# A nanobody against a phage head-tail adapter protein, swap by swap

A loop leucine was the most distinctive residue of this site, touched by the binder's CDR1, CDR2 and framework alike. It belonged to the target, a phage head-tail adapter protein from Bacillota, and the binder was a 122-residue nanobody. Every structure and outcome here was computed, and none was measured.

Target sequence: MINDLLNQDCFIIKTVRDSYGDYIQGDPIHTDCRTSEKFENVKNKAGEEVVSSLRFWLPKDVDINEKNLTDTLIRYHDKDYSIISMQNRIDLMGETLFKVVYV

Starting nanobody: AVQLQASGGGFVQPGGSLRLSCAASGFTIPIEIMGWFRQAPGKEREFVSYILIKFGVTYYEDSVKGRFTISRDNSKNTVYLQMNSLRAEDTATYYCAALTFDVLSDTYRLYWGQGTQVTVSS

Folding the sequences together gives this model.
């Protein structure tokens, strides 16, 4: 029902460090998403105010959380985006409906 | 000051209909969700329905599904609850609620309106 709102496609890509400390990308994992192109002031992991260019609504069960933001990229329309911030968006009863990611 | 103004309650016989309105004003941060709760005398406040403002998607408590319809008028910053096939157990004070999310402070705020009485009686 709510996931039907996520009518676009994107990919979640996990990155890992190799033995030389270089980042390598894992295989892209498809997920449904919904995007809006909206310039918005958000706070990054360091607490700095930065401007995001895209907002992604994602299923609540995607493997994106505060611990893995720097290790996770979103691929959308053949472009890879680094994640600035993520929030769990809740309903009136406090239950998570979506994950929202700013890039 | 933020306000949620609920109206449209009244007395109605079983099987009748009422339409509640909730007008939001004074909000400086976008409202994410608006909805309705109700509280009968001596009972806890319970969820009735909500609407996601951005997507227009609606949710209903099981006992009202198919009988109640929540909707939004974007131009008036107002939500409505159309209540059909009313039953005695729908008798309650109905409260409008709004949930905001401030991305910069990472903070939710839940706002409540004053209630409007709905009485379903023979």
């Amino acid at each position: 029902m709510i996931n039907d709102l996520l009518n676009q496609d994107c990919f979640i890509i996990k990155t890992v460090r190799d033995s030389y400390g270089d980042y390598i990308q894992g295989d892209p994992i498809h997920t449904d998403c919904r995007t809006s192109e909206k310039f918005e002031n958000v706070k990054n992991k360091a607490g700095e105010e930065v401007v995001s260019s895209l907002r992604f609504w994602l299923p609540k069960d995607v493997d994106i959380n505060e611990k893995n933001l720097t290790d996770t990229l979103i691929r959308y329309h053949d472009k890879d985006y680094s994640i600035i911030s993520m929030q769990n968006r809740i309903d009136l009863m406090g239950e998570t409906l979506f994950k929202v990611v700013y890039v | 000051a933020v306000q949620l103004q609920a109206s449209g309650g009244g007395f109605v016989q079983p099987g009748g209909s009422l339409r509640l309105s909730c007008a939001a004003s004074g909000f400086t941060i976008p409202i994410e969700i608006m909805g309705w709760f109700r509280q009968a005398p001596g009972k806890e406040r319970e969820f009735v329905s909500y609407i996601l403002i951005k997507f227009g998607v609606t949710y209903y408590e099981d006992s009202v599904k198919g009988r109640f319809t929540i909707s939004r008028d974007n131009s008036k910053n107002t939500v409505y609850l159309q209540m059909n096939s009313l039953r005695a157990e729908d008798t309650a004070t109905y409260y409008c609620a709004a949930l905001t999310f401030d991305v910069l402070s990472d903070t939710y705020r839940l706002y409540w309106g004053q209630g409007t009485q709905v009485t379903v009686s023979s």

Numbering ran sequentially along each chain, without an antibody scheme, and residues below belong to the binder unless assigned to the target. At the start, I33, F37 and Y50 surrounded that leucine, target L92, while F47 met target M93. In CDR2, F55 lay against target L5, R34, W57 and F98. CDR3 followed the target strand from Q87 to I90 and reached across to target V42, and E32 formed a salt bridge with target R89. Each candidate was built on the best design so far, the template, and compared with it.

## Candidate 1: I33W and F101Q

For the variant with I33W and F101Q, predicted affinity declined steeply. I33 in CDR1 had rested on target D91 and L92, and F101 in CDR3 on target Q87 and R89. The candidate could not be placed reliably, leaving no new contacts to read. Tryptophan may have crowded the target loop, but the paired swaps could not be judged separately.

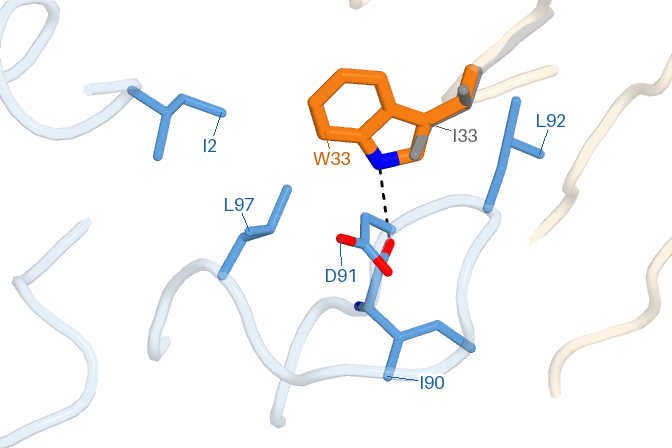
I33W, with the old side chain gray, the new one orange, and target I2, I90, D91, L92 and L97 blue. Here and below, any dashes link polar atoms that lie close in one sampled model; a bond that most other predictions lack is treated as absent in the text.

## Candidate 2: K54F

K54F brought a predicted gain in complex formation. The CDR2 lysine had leaned on target W57, and phenylalanine kept that contact while adding target S36. The ring may have packed better, or the benefit may have come from removing a positive charge near target R34 and R55. This candidate became the template.

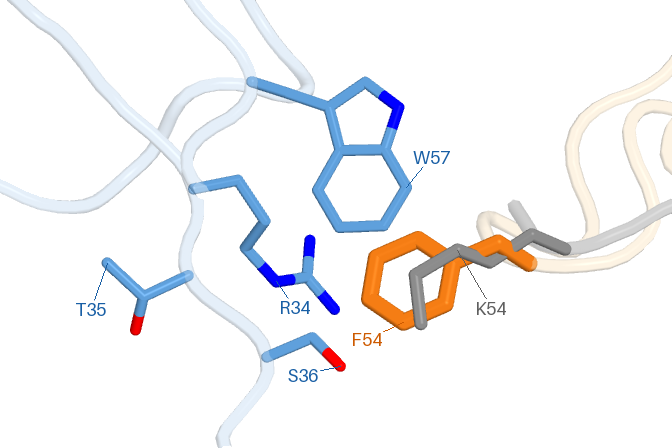
K54F beside target R34, T35, S36 and W57.

## Candidate 3: I33V

Introduced into the template, I33V had essentially no effect on modelled binding. The shorter valine stayed on target L92 but no longer reached target D91, which suggested that the hydrophobic contact was the more useful part of this position's work. The template kept isoleucine.

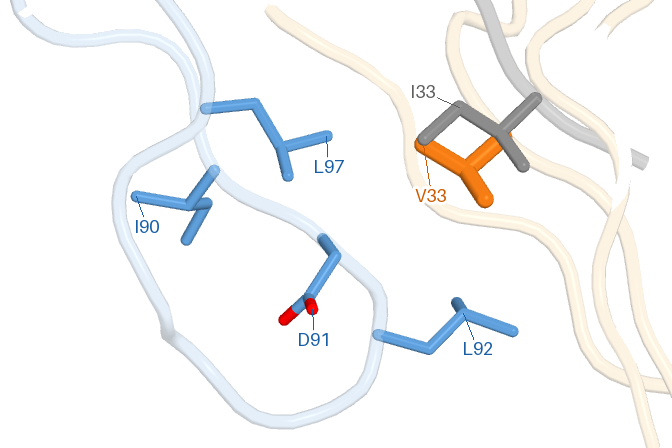
I33V with target I90, D91, L92 and L97.

## Candidate 4: V57A

Judged against the template, the V57A variant's predicted hold was firmer. Both valine and alanine at this CDR2 position touched L5 in a target helix, and Y59 regained a contact with target I2 seen in the starting design. A smaller side chain probably let CDR2 settle more comfortably against the helix. V57A was carried forward alongside K54F.

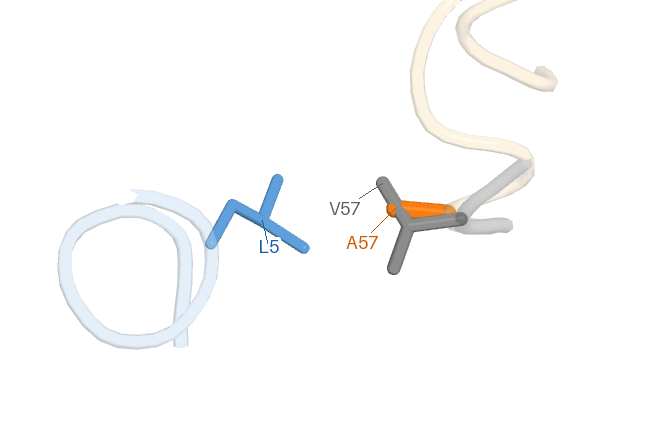
V57A next to target L5.

## Candidate 5: F55Y and Y108L

The variant with F55Y and Y108L was predicted to engage the target far less strongly than the template did. No trustworthy arrangement of the complex emerged. Tyrosine added a hydroxyl where F55 had met a largely nonpolar patch. Leucine in CDR3 lacked the polar group of Y108, which had hydrogen-bonded to the backbone of target N88 and I90. Either swap could have been responsible, and neither was kept.

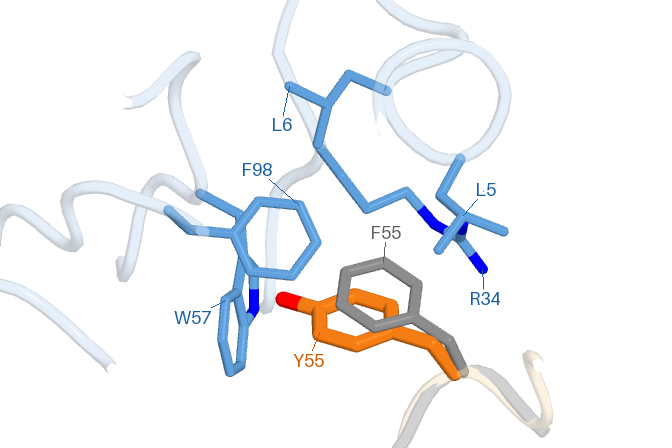
F55Y laid onto the earlier design's pose, with target L5, L6, R34, W57 and F98.

## Candidate 6: D106E

The swap was D106E, and the computed hold was neither tighter nor looser. Aspartate in CDR3 had only grazed target Q87, whereas the longer glutamate lay against it. Elsewhere, L99 lost a contact it made with target L92 in the template. Extra reach with the same charge apparently bought little, and D106 stayed.

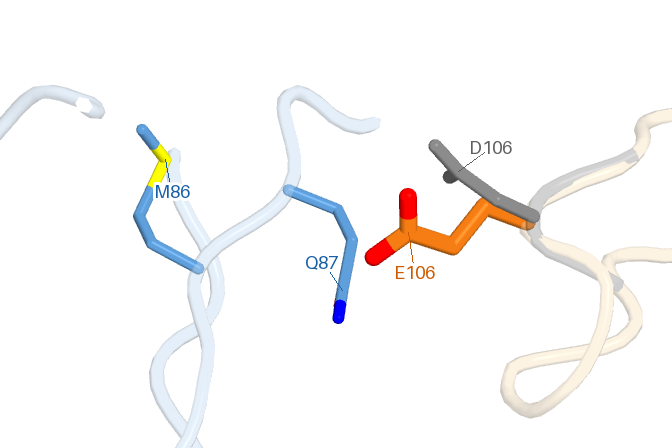
D106E near target M86 and Q87.

## Candidate 7: F54Q and Y108H

With F54Q and Y108H together, predicted affinity held steady. F54 had been touching target R34 and W57; glutamine kept the latter and hydrogen-bonded to target R55. Histidine preserved tyrosine's packing on target R89 and I90 and its bond to the target N88 backbone, but lost the bond to target I90. Both swaps may have been neutral, or they may have offset each other. The template stood.

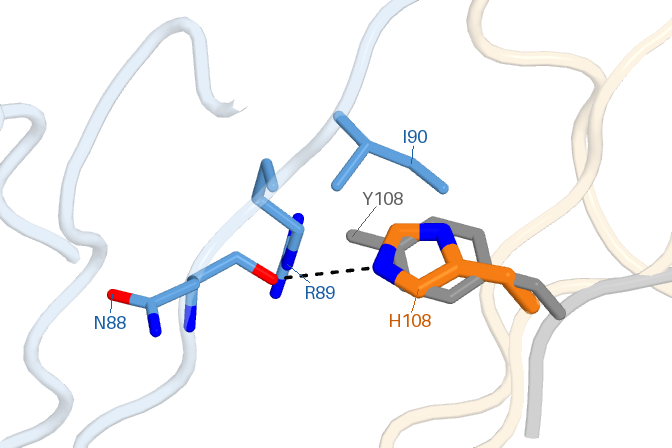
Y108H alongside target N88, R89 and I90.

## Candidate 8: V103I

V103I made no appreciable difference to modelled complex formation. Like valine, isoleucine at this CDR3 position met target V42 and Y102, while L99 slipped off target L92. The extra carbon found no new partner, and valine was retained.

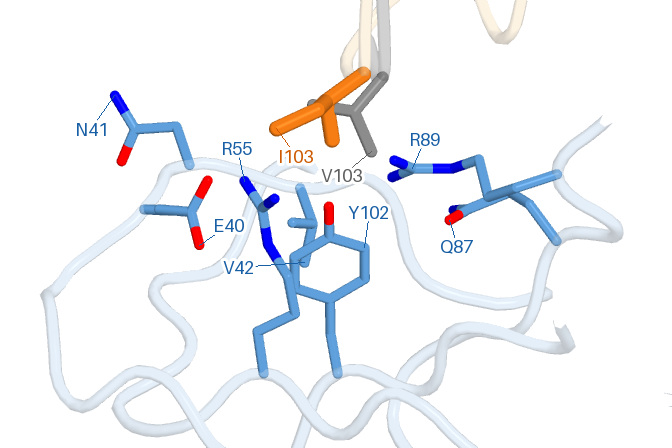
V103I among target E40, N41, V42, R55, Q87, R89 and Y102.

## Candidate 9: F101L

Placed in the template, F101L left predicted binding about where it was. Leucine kept target R89 but gave up target Q87, which instead hydrogen-bonded to the backbone of V103. L104 also picked up target K43. The aromatic ring seemed dispensable, perhaps because its neighbours compensated, but the swap was not adopted.

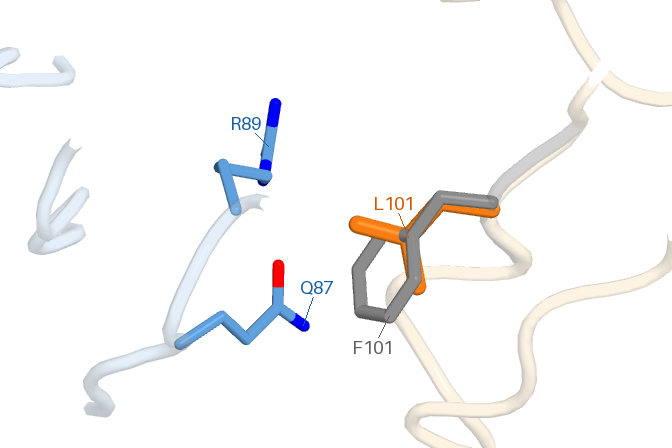
F101L with target Q87 and R89.

## Candidate 10: G35I and F55Q

Against the template, the variant with G35I and F55Q had a far looser predicted hold. Its position on the target was too uncertain to interpret. Isoleucine added bulk in CDR1 where glycine had just brushed target L92, and glutamine removed the ring lying against target L5, R34, W57 and F98. Crowding and lost hydrophobic packing were both plausible, and the pair was dropped.

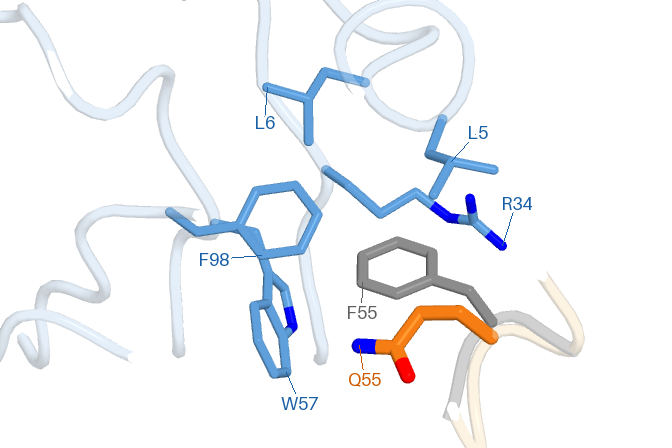
F55Q laid onto the earlier design's pose, with target L5, L6, R34, W57 and F98.

## Candidate 11: G35V

Here the swap was G35V, and the modelled hold loosened. Valine made a fuller contact with target L92 than glycine had, but I33 and F37 both lost that leucine, and I33 lost target D91 too. The space left by glycine seemed to be what let the target loop seat itself. G35 remained.

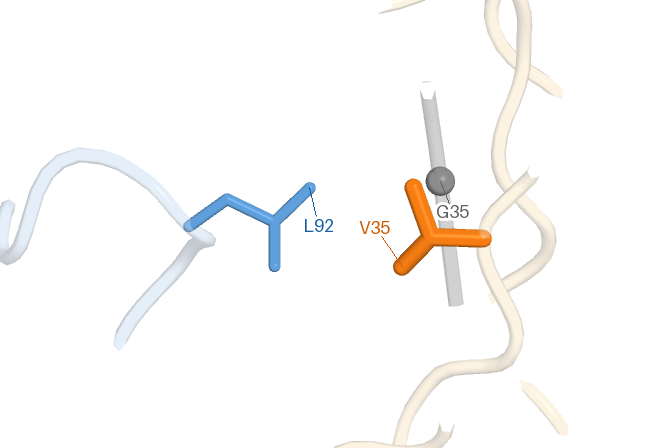
G35V facing target L92.

## Candidate 12: F54I

For the F54I variant, computed affinity was about unchanged. Isoleucine kept target W57 and let go of target R34, and L99 lost target L92. Since a nonaromatic residue served as well, the earlier gain here probably owed more to replacing lysine than to adding a ring. The template kept F54.

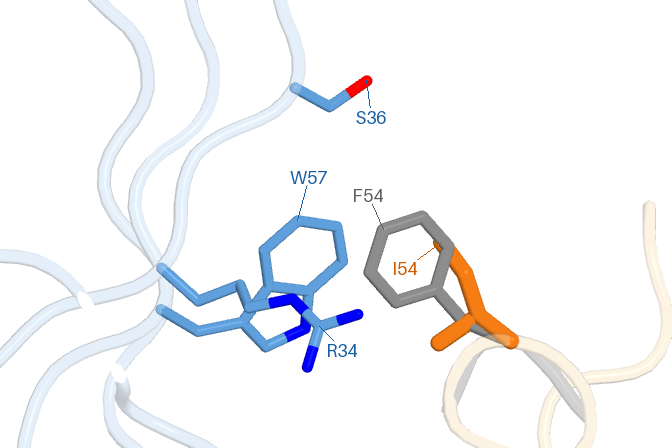
F54I beside target R34, S36 and W57.

## Candidate 13: L99Y

L99Y meant a predicted loss in complex formation. Leucine and tyrosine at this CDR3 position both touched target I90 and L92, so the contacts did not explain the result. The larger, more rigid side chain may simply have fitted less well, and it was set aside.

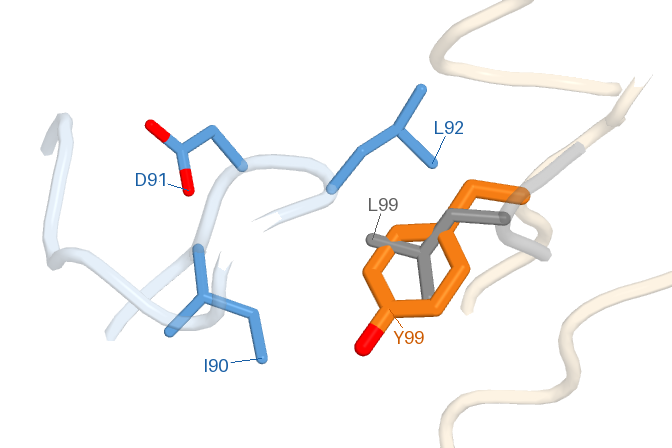
L99Y with target I90, D91 and L92.

## Candidate 14: F101E

Introduced into the template, F101E impaired modelled binding. Glutamate kept target Q87 and turned the packing on target R89 into a salt bridge. However, Y108 lost its hydrogen bond to the target I90 backbone, L99 left target L92, and D106 came close to the like-charged target E66. With E32 already serving target R89, another acid may have offered too little to cover those costs. The swap was dropped.

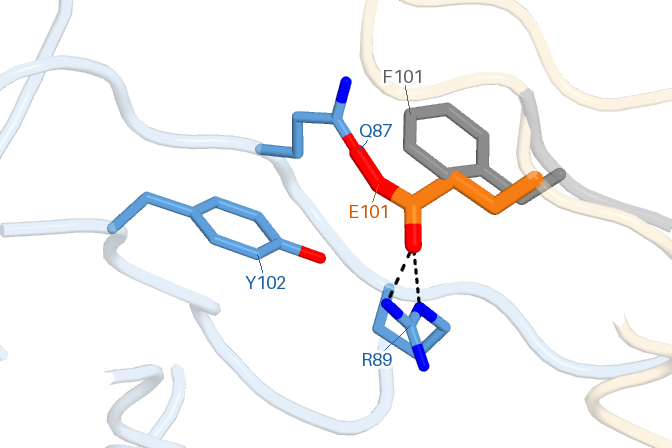
F101E near target Q87, R89 and Y102.

## Candidate 15: F55W

The F55W variant was predicted to engage the target less strongly than the template did. Tryptophan met the same target residues, L5, R34, W57 and F98, but F54 came off target W57 and A57 off target L5. The bigger ring appeared to prop its CDR2 neighbours away from the surface, and F55 stayed.

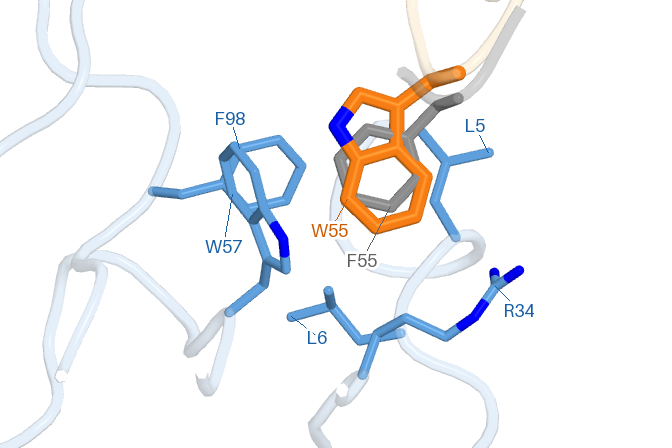
F55W among target L5, L6, R34, W57 and F98.

## Candidate 16: F101Q and Y108H

The swaps were F101Q and Y108H, and the predicted hold tightened. Glutamine still lay on target R89 and now hydrogen-bonded to target Q87, a sensible match for that polar stretch. Histidine kept only the packing on target I90, without tyrosine's backbone bonds. Elsewhere, E32 added a salt bridge to target R55, F37 reached target M93, and the V103 backbone bonded to target Q87, while L99 lost target L92 and V103 lost target V42.

Neither swap was ever tried alone, so the credit belonged to the pair, and both entered the template. The result also made I33W the likelier culprit in the first candidate.

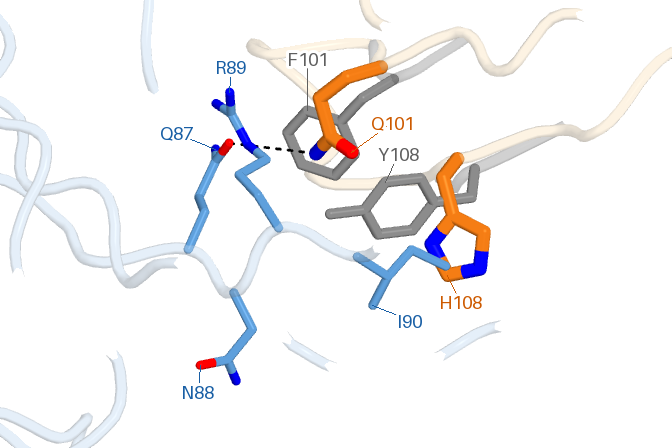
Y108H and F101Q along target Q87, N88, R89 and I90.

## Candidate 17: I33F

For the I33F variant, predicted affinity declined. Phenylalanine kept target D91 and L92 and added target I90 and L97. L52 also gained target F98, but F37 lost target M93. Touching more of the target did not help, perhaps because the ring shifted the loop against the framework. That reading fitted both the tolerated valine and the suspect tryptophan, and I33 was retained.

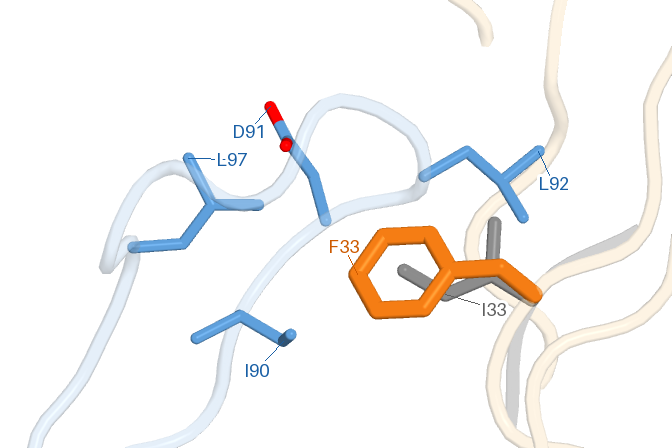
I33F with target I90, D91, L92 and L97.

## Candidate 18: Y59F and L99I

Y59F with L99I produced a loss in modelled complex formation. F59 touched target I2 just as tyrosine had, while I99 extended from target I90 to target D91 and L92. A97 gained target L92 and V103 recovered target V42, but E32 lost its bridge to target R55 and D106 approached target E66. Poorer electrostatics may have outweighed the added packing, though neither swap could be singled out. Neither was kept.

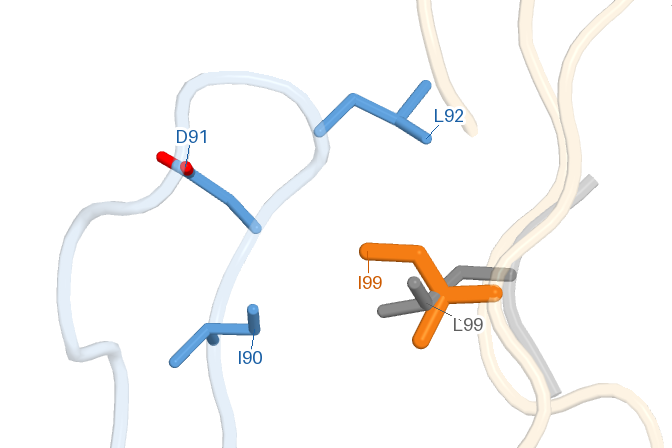
L99I beside target I90, D91 and L92.

## The final design and what the target favored

The best design was candidate 16, carrying K54F, V57A, F101Q and Y108H. Its predicted binding was far better than that of the starting nanobody, and its interface was modelled with confidence.

Final sequence: AVQLQASGGGFVQPGGSLRLSCAASGFTIPIEIMGWFRQAPGKEREFVSYILIFFGATYYEDSVKGRFTISRDNSKNTVYLQMNSLRAEDTATYYCAALTQDVLSDTHRLYWGQGTQVTVSS

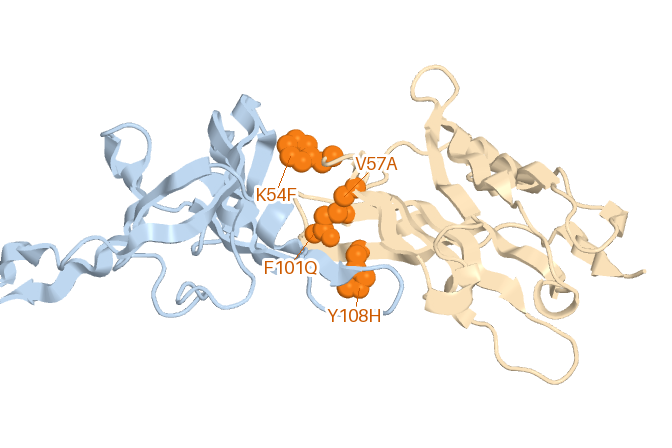
The whole final complex, with the target pale blue, the binder pale orange, and side chains that differ from the start as orange spheres.

Around target L92 and M93, the predictions favored a hydrophobic cradle with room left in it. I33, F37, F47 and Y50 lined the cradle, with L99 alongside on target I90. Isoleucine or valine suited position 33 and glycine suited 35, whereas added bulk at 33, 35 or 99 fared worse.

On the target patch of L5, L6, R34, W57 and F98, they favored phenylalanine at 55. Tryptophan did worse, and the polar replacements appeared only in pairs that fared very poorly. Beside it, an uncharged residue at 54 and a small one at 57 did best.

Along the target strand from Q87 to I90, they favored Q101 and H108 together, with E32 bridging target R55 and R89, and hydrophobic V103 and L104 reaching the nearby strands. The things to avoid were an acid at 101 and, across the site, any side chain that won its own contacts at its neighbours' expense.